The starting design is a nanobody that sits against a mostly helical surface of its target, an NADPH-dependent FMN reductase-like domain-containing protein. All structures and binding effects described here are computed, and none has been measured in a laboratory.

Target sequence: MSAVLLVHHAPSPRLRRILEALERGLAHPELEGVEVESVPALATTDDHVLRADGYVLLTPANFGYMSGALKHFFDRTYYTCEGAVAGRPFALCVHGDDDTSGAVTSVERITTGWDLRPVAPALHLTGEPGGEDLDAASEIAATVAAHLLG

Starting nanobody: DVQLVESGGGLVQPGGSLRLSCAASGFLLIAYSMSWFRQAPGKEREFIGAITAILDKTYYAVSEKGRFTISRDNSKNTLYLQMNSLRPEDTAVYYCAAGPTVRDRSDEDTVDYWGQGTLVTVSS

Co-folded model of the target and the binder:
């Protein structure tokens, strides 16, 4: 049974709307047979990471970096999972008021260390998420799961 | 052995219709954003439209104005382009393409796989 782990930090209404869109994407009927675990970053363990086959990551952009919650998740799990998750598909979604590039760079330094395979460029969302933004979030999350079907 | 093979091209008179097919092998169509491009003689390749992976949302270049419809049949792993009200300026080689879901769907640099193309000639 293939599984996707959605690791998220969504402290604001805007981030919660994006999280809901990611979860809707993963719940798409065409993805029946792929299990989904949606877990807050502060509660996510190395066991969650090791048993999943693909990942979706959600973080706000805080001062040019990923959230402290997501970084804390990586600090607790990185070395246990290093070498054990190579080639697994992942997607990253980042939301900020303006510039999200530093947050993406900071996450990608770590996901590159795990040798994860991005299914698409990181999704950069700014401001109030509109319908097109939420659809993009649903699509990128669903795409990770779709790569597990094949 | 990933492959995209276009078919359905040919000669058609102005005002006519044509349906192009793109059969995918070596990967599941549902895992990719799929798009159509075309290249007229002496011109740069231009974006026609795209259909997103799972959600099947379609996007079209502004210039196509409802004449073209993109669809897919996941059970046959096949992408389609229905072209109506054809004009001589639609004469081109038509390519299907597969790539990741991206915000700028017209960006050729994001395409992972291209088909070889099928020629459409619109002439009286």

Residues are numbered sequentially along each chain, not by an antibody scheme. In the binder's CDR1, L28, A31 and Y32 cover target residues A146, H147, L149 and G150. In CDR2, the backbone of A53, I54 and L55 hydrogen-bonds to target E139, I54 rests against target H28, A142 and A146, and K57 forms a salt bridge with target D135. In CDR3, P100 lies on target A120 and P121, and R103 pairs with target D133.

Trial 1 changes the binder's I to L at position 54, L to Q at 55, P to T at 100 and T to S at 110, and ranks far below the start. L54 loses target A146, while Q55 gives up its backbone hydrogen bond to target E139 and only grazes the surface. T100 trades packing for a hydrogen bond to the backbone of target V119, and position 110 stays off the interface. A looser CDR2 may be responsible, but no mutation is isolated.

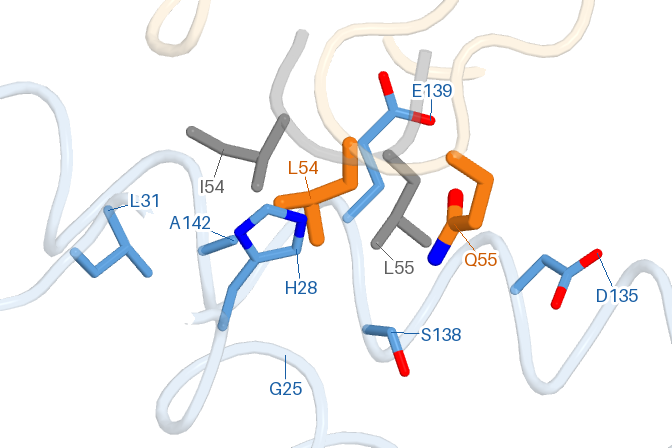
Binder I to L at 54 and L to Q at 55, near target H28, E139 and A142, with old side chains gray, new ones orange and target residues blue. Each close-up shows one of several predicted models, with close polar atoms joined by dashes; the description keeps to bonds found in a majority of the models.

Trial 2 combines L to Y at position 28, A to M at 31, T to N at 52 and K to D at 57, and is predicted to weaken binding greatly. The model cannot place this binder reliably, so its contacts are unknown. Larger CDR1 residues may crowd the target's C-terminal end, and D57 would put an acid where lysine pairs with target D135.

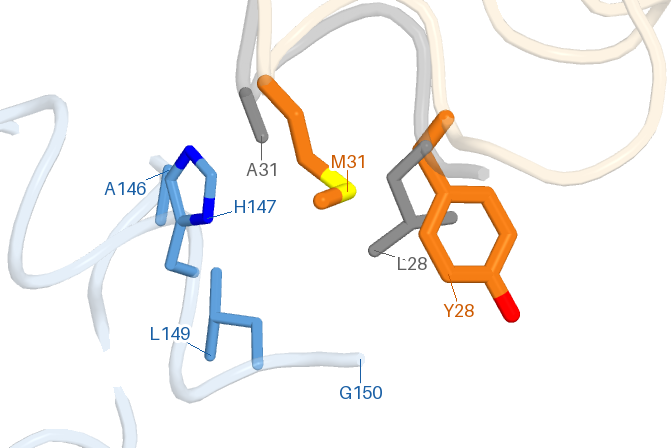
Binder A to M at 31 and L to Y at 28, with target A146, H147, L149 and G150.

Trial 3, P to K at position 100, leaves predicted binding about the same. Lysine keeps the contact with target P121 but not A120. Elsewhere, binder N74 and T101 gain hydrogen bonds, while binder D56 comes close to the like-charged target E30. Proline appears dispensable here, and the start remains the best design so far.

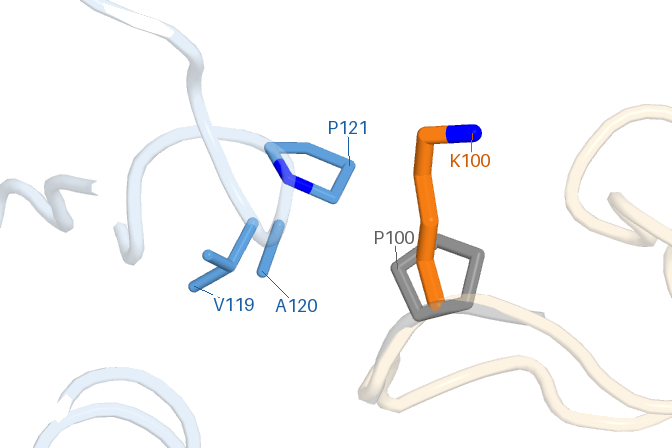
Binder P to K at 100, beside target V119, A120 and P121.

Trial 4 makes T to V at position 52, A to D at 53, T to S at 101 and R to Y at 103. By the model, it is much less likely to bind, and no dependable pose emerges. D53 would bring negative charge toward target E139, and tyrosine cannot reproduce the salt bridge to target D133. Either could contribute.

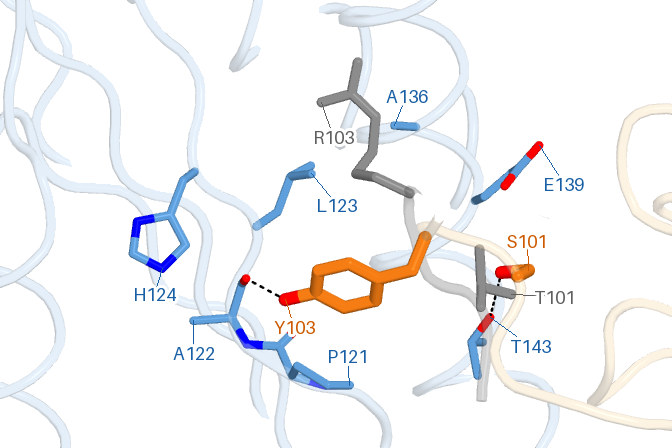
Binder R to Y at 103 and T to S at 101, with target L123, H124, A136 and E139.

Trial 5 pairs A to Y at position 53 with K to H at 57 and ranks lower. The tyrosine lies against target E139 and T143, but binder residues 53 to 55 lose their backbone hydrogen bonds to E139. H57 holds target D135 through a hydrogen bond in place of the salt bridge. The ring plausibly displaces the loop, although the lost charge pair may also matter.

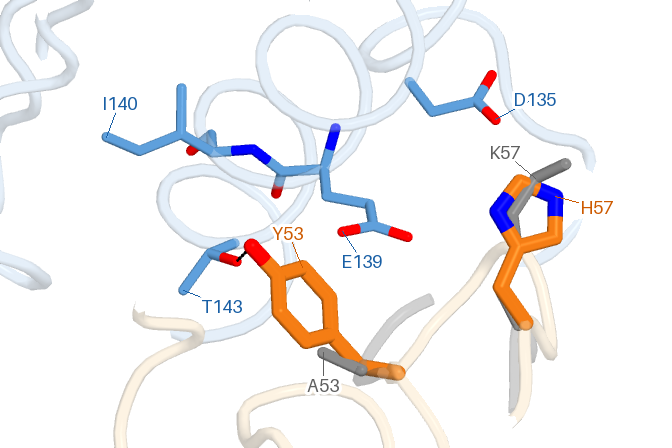
Binder A to Y at 53 and K to H at 57, with target D135, E139 and T143.

Trial 6, D to G at position 56, is predicted to improve binding. Neither residue touches the target consistently, so direct contacts do not explain the gain. Nearby, binder I54 now packs against target E139, and binder K57 loses its packing on target D135. Glycine may let the loop turn more easily, or shedding an acid may suit this acidic surface. The G56 variant becomes the best design so far.

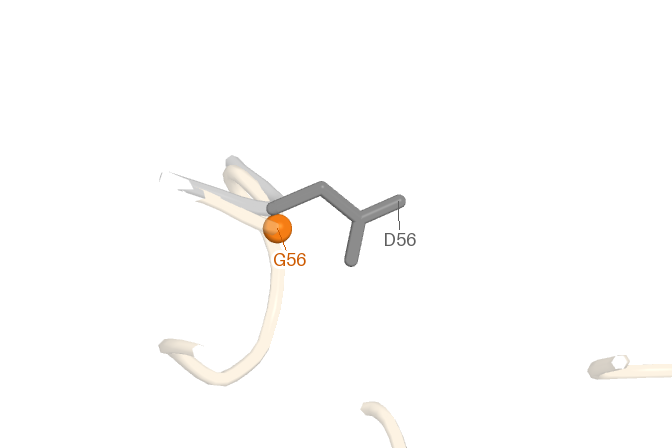
Binder D to G at 56, with no target residue close enough to be drawn.

With A to K at position 53, trial 7 is expected to be a much weaker binder. Alanine's backbone hydrogen-bonds to target E139, whereas the lysine variant has no trustworthy placement. A positive charge might seem a natural partner for glutamate, but the result suggests that there is too little room for a long side chain.

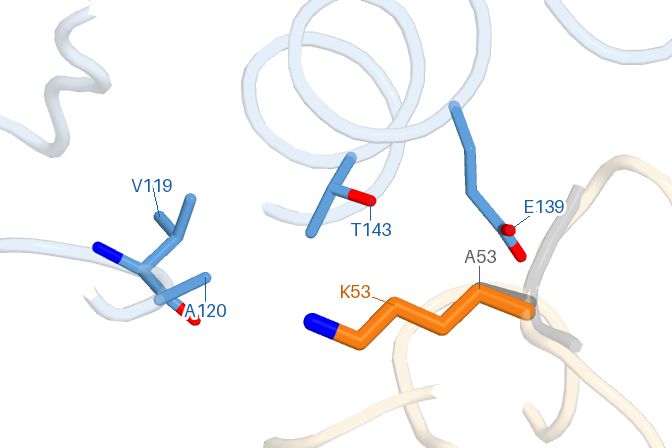
Binder A to K at 53, with target V119, A120, E139 and T143.

Trial 8 changes T to S at position 52 and I to V at 54, and ranks higher. Threonine only brushes target E139, while serine hydrogen-bonds to it. Valine keeps the backbone bond to E139 and the packing against target H28, L31 and A142, so a smaller branched residue seems sufficient for that patch. The two effects cannot be separated, and both mutations join G56 in the best design so far.

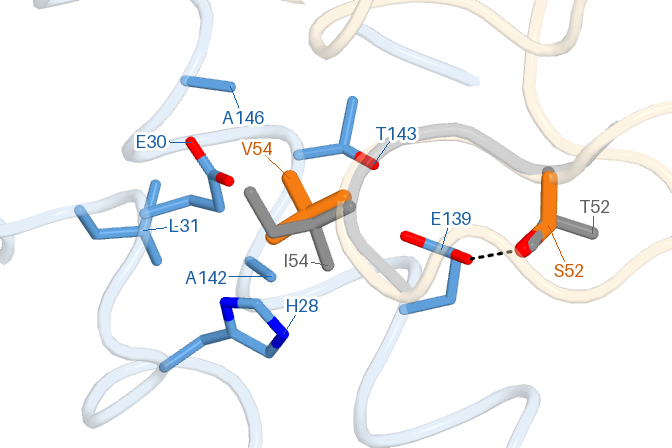
Binder I to V at 54 and T to S at 52, with target H28, L31, E139 and A142.

In trial 9, V to D at position 54 is predicted to impair binding severely. The model finds no convincing complex. Valine lies against target H28, L31 and A142, and a carboxylate there would probably lose its surrounding water on a largely nonpolar patch, with target E30 and E139 close enough to repel it.

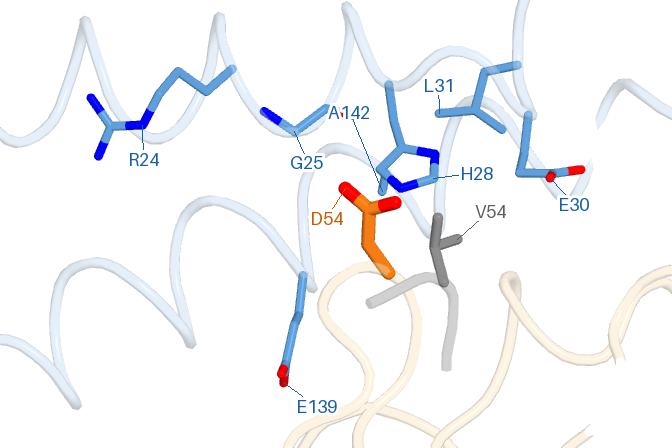
Binder V to D at 54, among target H28, E30, L31, E139 and A142.

Trial 10, I to N at position 30, ranks far lower. Isoleucine makes only glancing contact with target E30, A146 and L149, and asparagine still skims E30 and A146. So small a difference does not explain so large a drop. Isoleucine may help shape CDR1 or shield the edge of the interface.

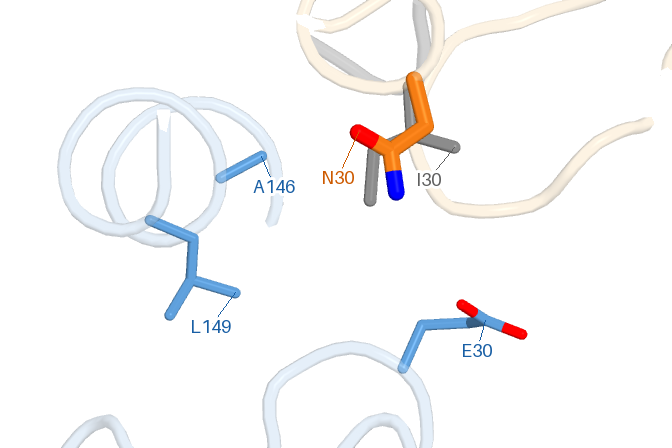
Binder I to N at 30, near target E30, A146 and L149.

Trial 11 introduces A to M at position 31, A to Y at 53, V to Y at 54 and T to H at 101, and is expected to bind far more weakly. Its pose is too uncertain to give contacts. Each mutation enlarges a residue that already lies against the target helix running through E139 and H147, so crowding is a reasonable guess.

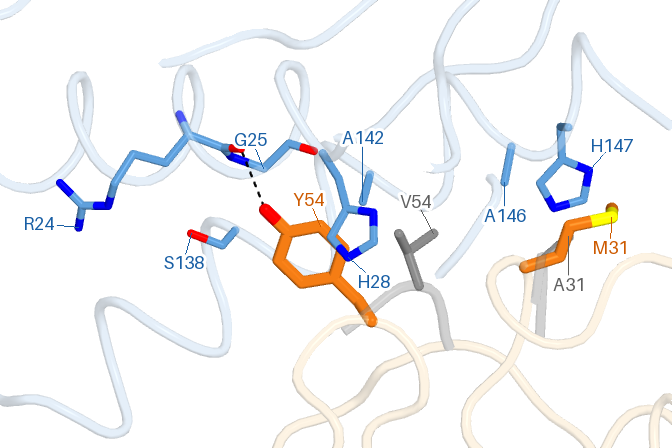
Binder V to Y at 54 and A to M at 31, with target H28, A142, A146 and H147.

Trial 12, L to I at position 55 with R to T at 103, is predicted to weaken binding. I55 keeps its backbone bond to target E139 and shifts its packing from target D135 to S138. T103 loses both the salt bridge to target D133 and the contact with target A136. Losing arginine looks the likelier cause, though it is not tested alone.

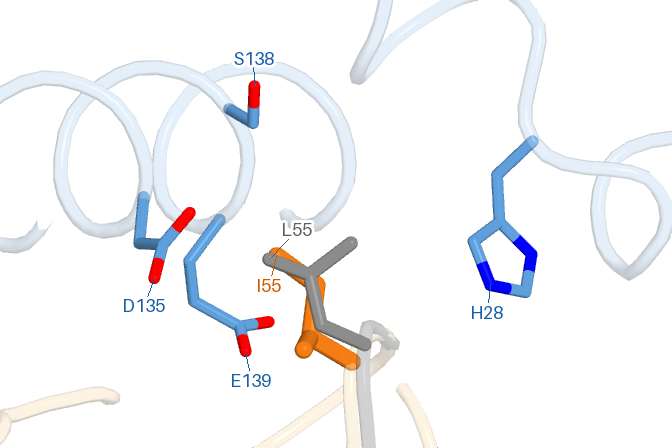
Binder L to I at 55, with target H28, D135, S138 and E139.

Trial 13 changes I to K at position 30 and V to S at 54, making binding much less likely by the model. No reliable arrangement is found. Both mutations make a hydrophobic residue polar, and serine would offer target L31 and A142 little to pack against. This agrees with the single mutations in trials 9 and 10.

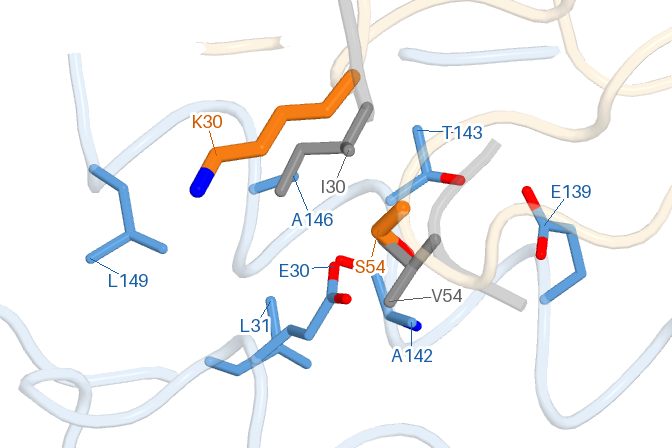
Binder V to S at 54 and I to K at 30, with target E30, L31, A142 and L149.

Trial 14, S to E at position 52, ranks about level with the best design so far. Serine's hydrogen bond to target E139 gives way to packing that brings the two acids together, and binder K57 loses its salt bridge. New contacts may compensate: binder T101 hydrogen-bonds to E139, and binder I30 and L55 settle against target E30 and S138, respectively. S52 is retained.

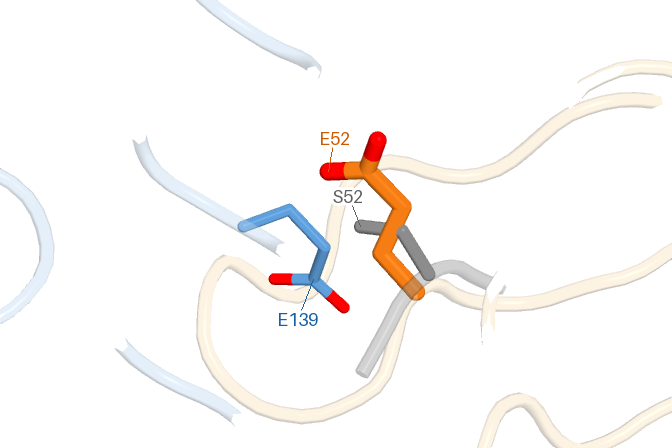
Binder S to E at 52, beside target E139.

Trial 15 combines A to S at position 53, P to S at 100, T to S at 101 and R to Y at 105, and is predicted to strengthen binding. S53 hydrogen-bonds to target E139 and T143, S100 keeps contact with target A120, and neither S101 nor Y105 has a lasting contact. Binder V102 moves from target P121 onto E139 and I140. A hydroxyl small enough to fit at 53 is an attractive explanation, but the gain belongs to the set. All four mutations are carried forward.

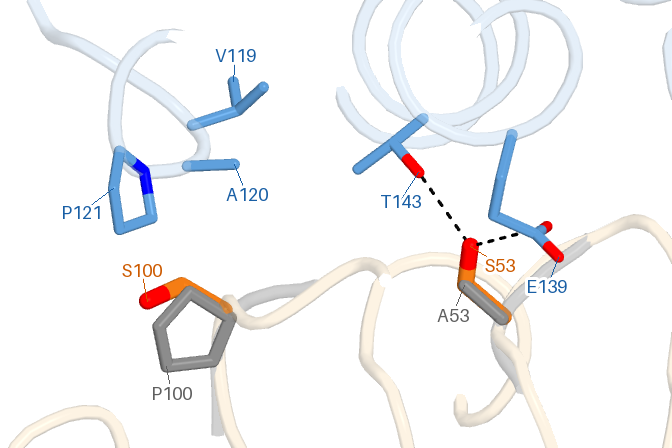
Binder P to S at 100 and A to S at 53, with target A120, P121, E139 and T143.

In trial 16, A to S at position 31 makes little difference to predicted binding. Serine preserves the packing and backbone bond with target H147, and exchanges packing on target A146 for a hydrogen bond to its backbone. The exchange appears even, and A31 stays.

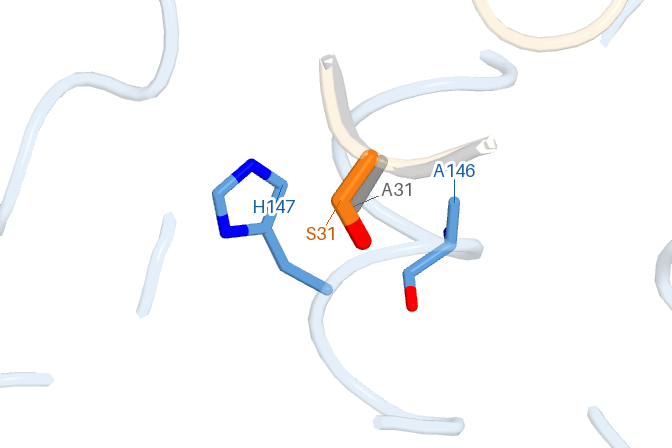
Binder A to S at 31, beside target A146 and H147.

Trial 17, V to L at position 54 with K to D at 57, ranks far lower. Leucine keeps valine's contacts and adds target E30, while D57 replaces the salt bridge to target D135 with a close approach of like charges. Repulsion is the more evident explanation, since trial 14 loses that bridge with no net cost. However, leucine also appears in trial 1 and may share the blame.

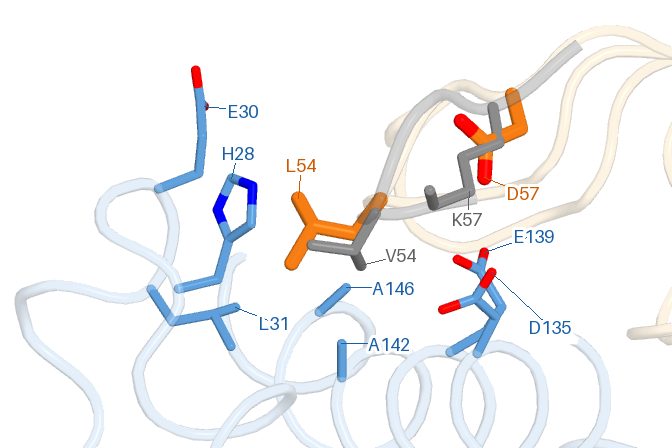
Binder V to L at 54 and K to D at 57, with target H28, E30, L31, D135 and A142.

Trial 18 makes I to R at position 30, S to A at 53, V to H at 54 and G to Y at 56, and is expected to be a much weaker binder. R30 has no stable contact, A53 lacks serine's bonds to target E139 and T143, and H54 loses target L31. Although Y56 hydrogen-bonds to target E30, CDR1 loses its packing on target A146 and L149 and its backbone bond to H147. The cost seems spread over both loops.

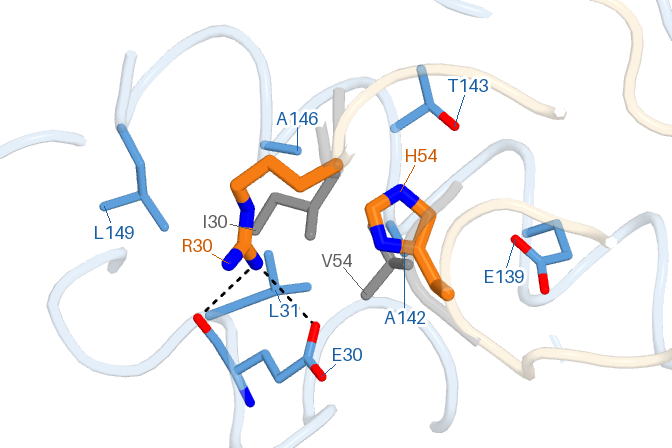
Binder V to H at 54 and I to R at 30, with target E30, L31, E139, A142 and A146.

The best design overall comes from trial 15. It ranks far above the start and has a confidently predicted interface. It carries T to S at position 52, A to S at 53, I to V at 54, D to G at 56, P to S at 100, T to S at 101 and R to Y at 105.

Final nanobody: DVQLVESGGGLVQPGGSLRLSCAASGFLLIAYSMSWFRQAPGKEREFIGAISSVLGKTYYAVSEKGRFTISRDNSKNTLYLQMNSLRPEDTAVYYCAAGSSVRDYSDEDTVDYWGQGTLVTVSS

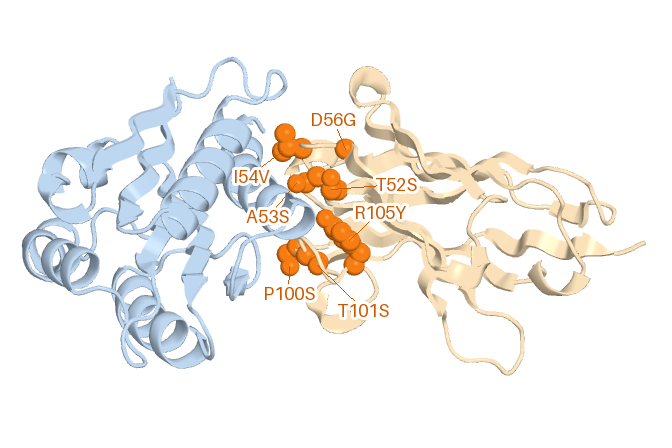
The final complex, with the target pale blue, the binder pale orange and side chains that differ from the start shown as orange spheres.

The predictions favor a binder whose CDR2 fits closely around target E139. That means small hydrogen-bonding residues at binder positions 52 and 53, backbone hydrogen bonds from 54 and 55, a compact hydrophobic side chain at 54 against target H28, L31 and A142, and glycine at 56. Around this core, they favor positive residues at 57 and 103 facing target D135 and D133, isoleucine at 30, and a small residue at 31 against target A146 and H147. Binder L28, Y32 and V102 add packing, though none is varied alone.

Binder position 100 is comparatively tolerant, and 52 accepts even glutamate without a net predicted loss. The predictions argue against long or bulky residues at 53, polar or charged replacements at 30 and 54, and, on the evidence of combined mutations only, an aromatic ring at 54, an acid at 57 or removal of the arginine at 103.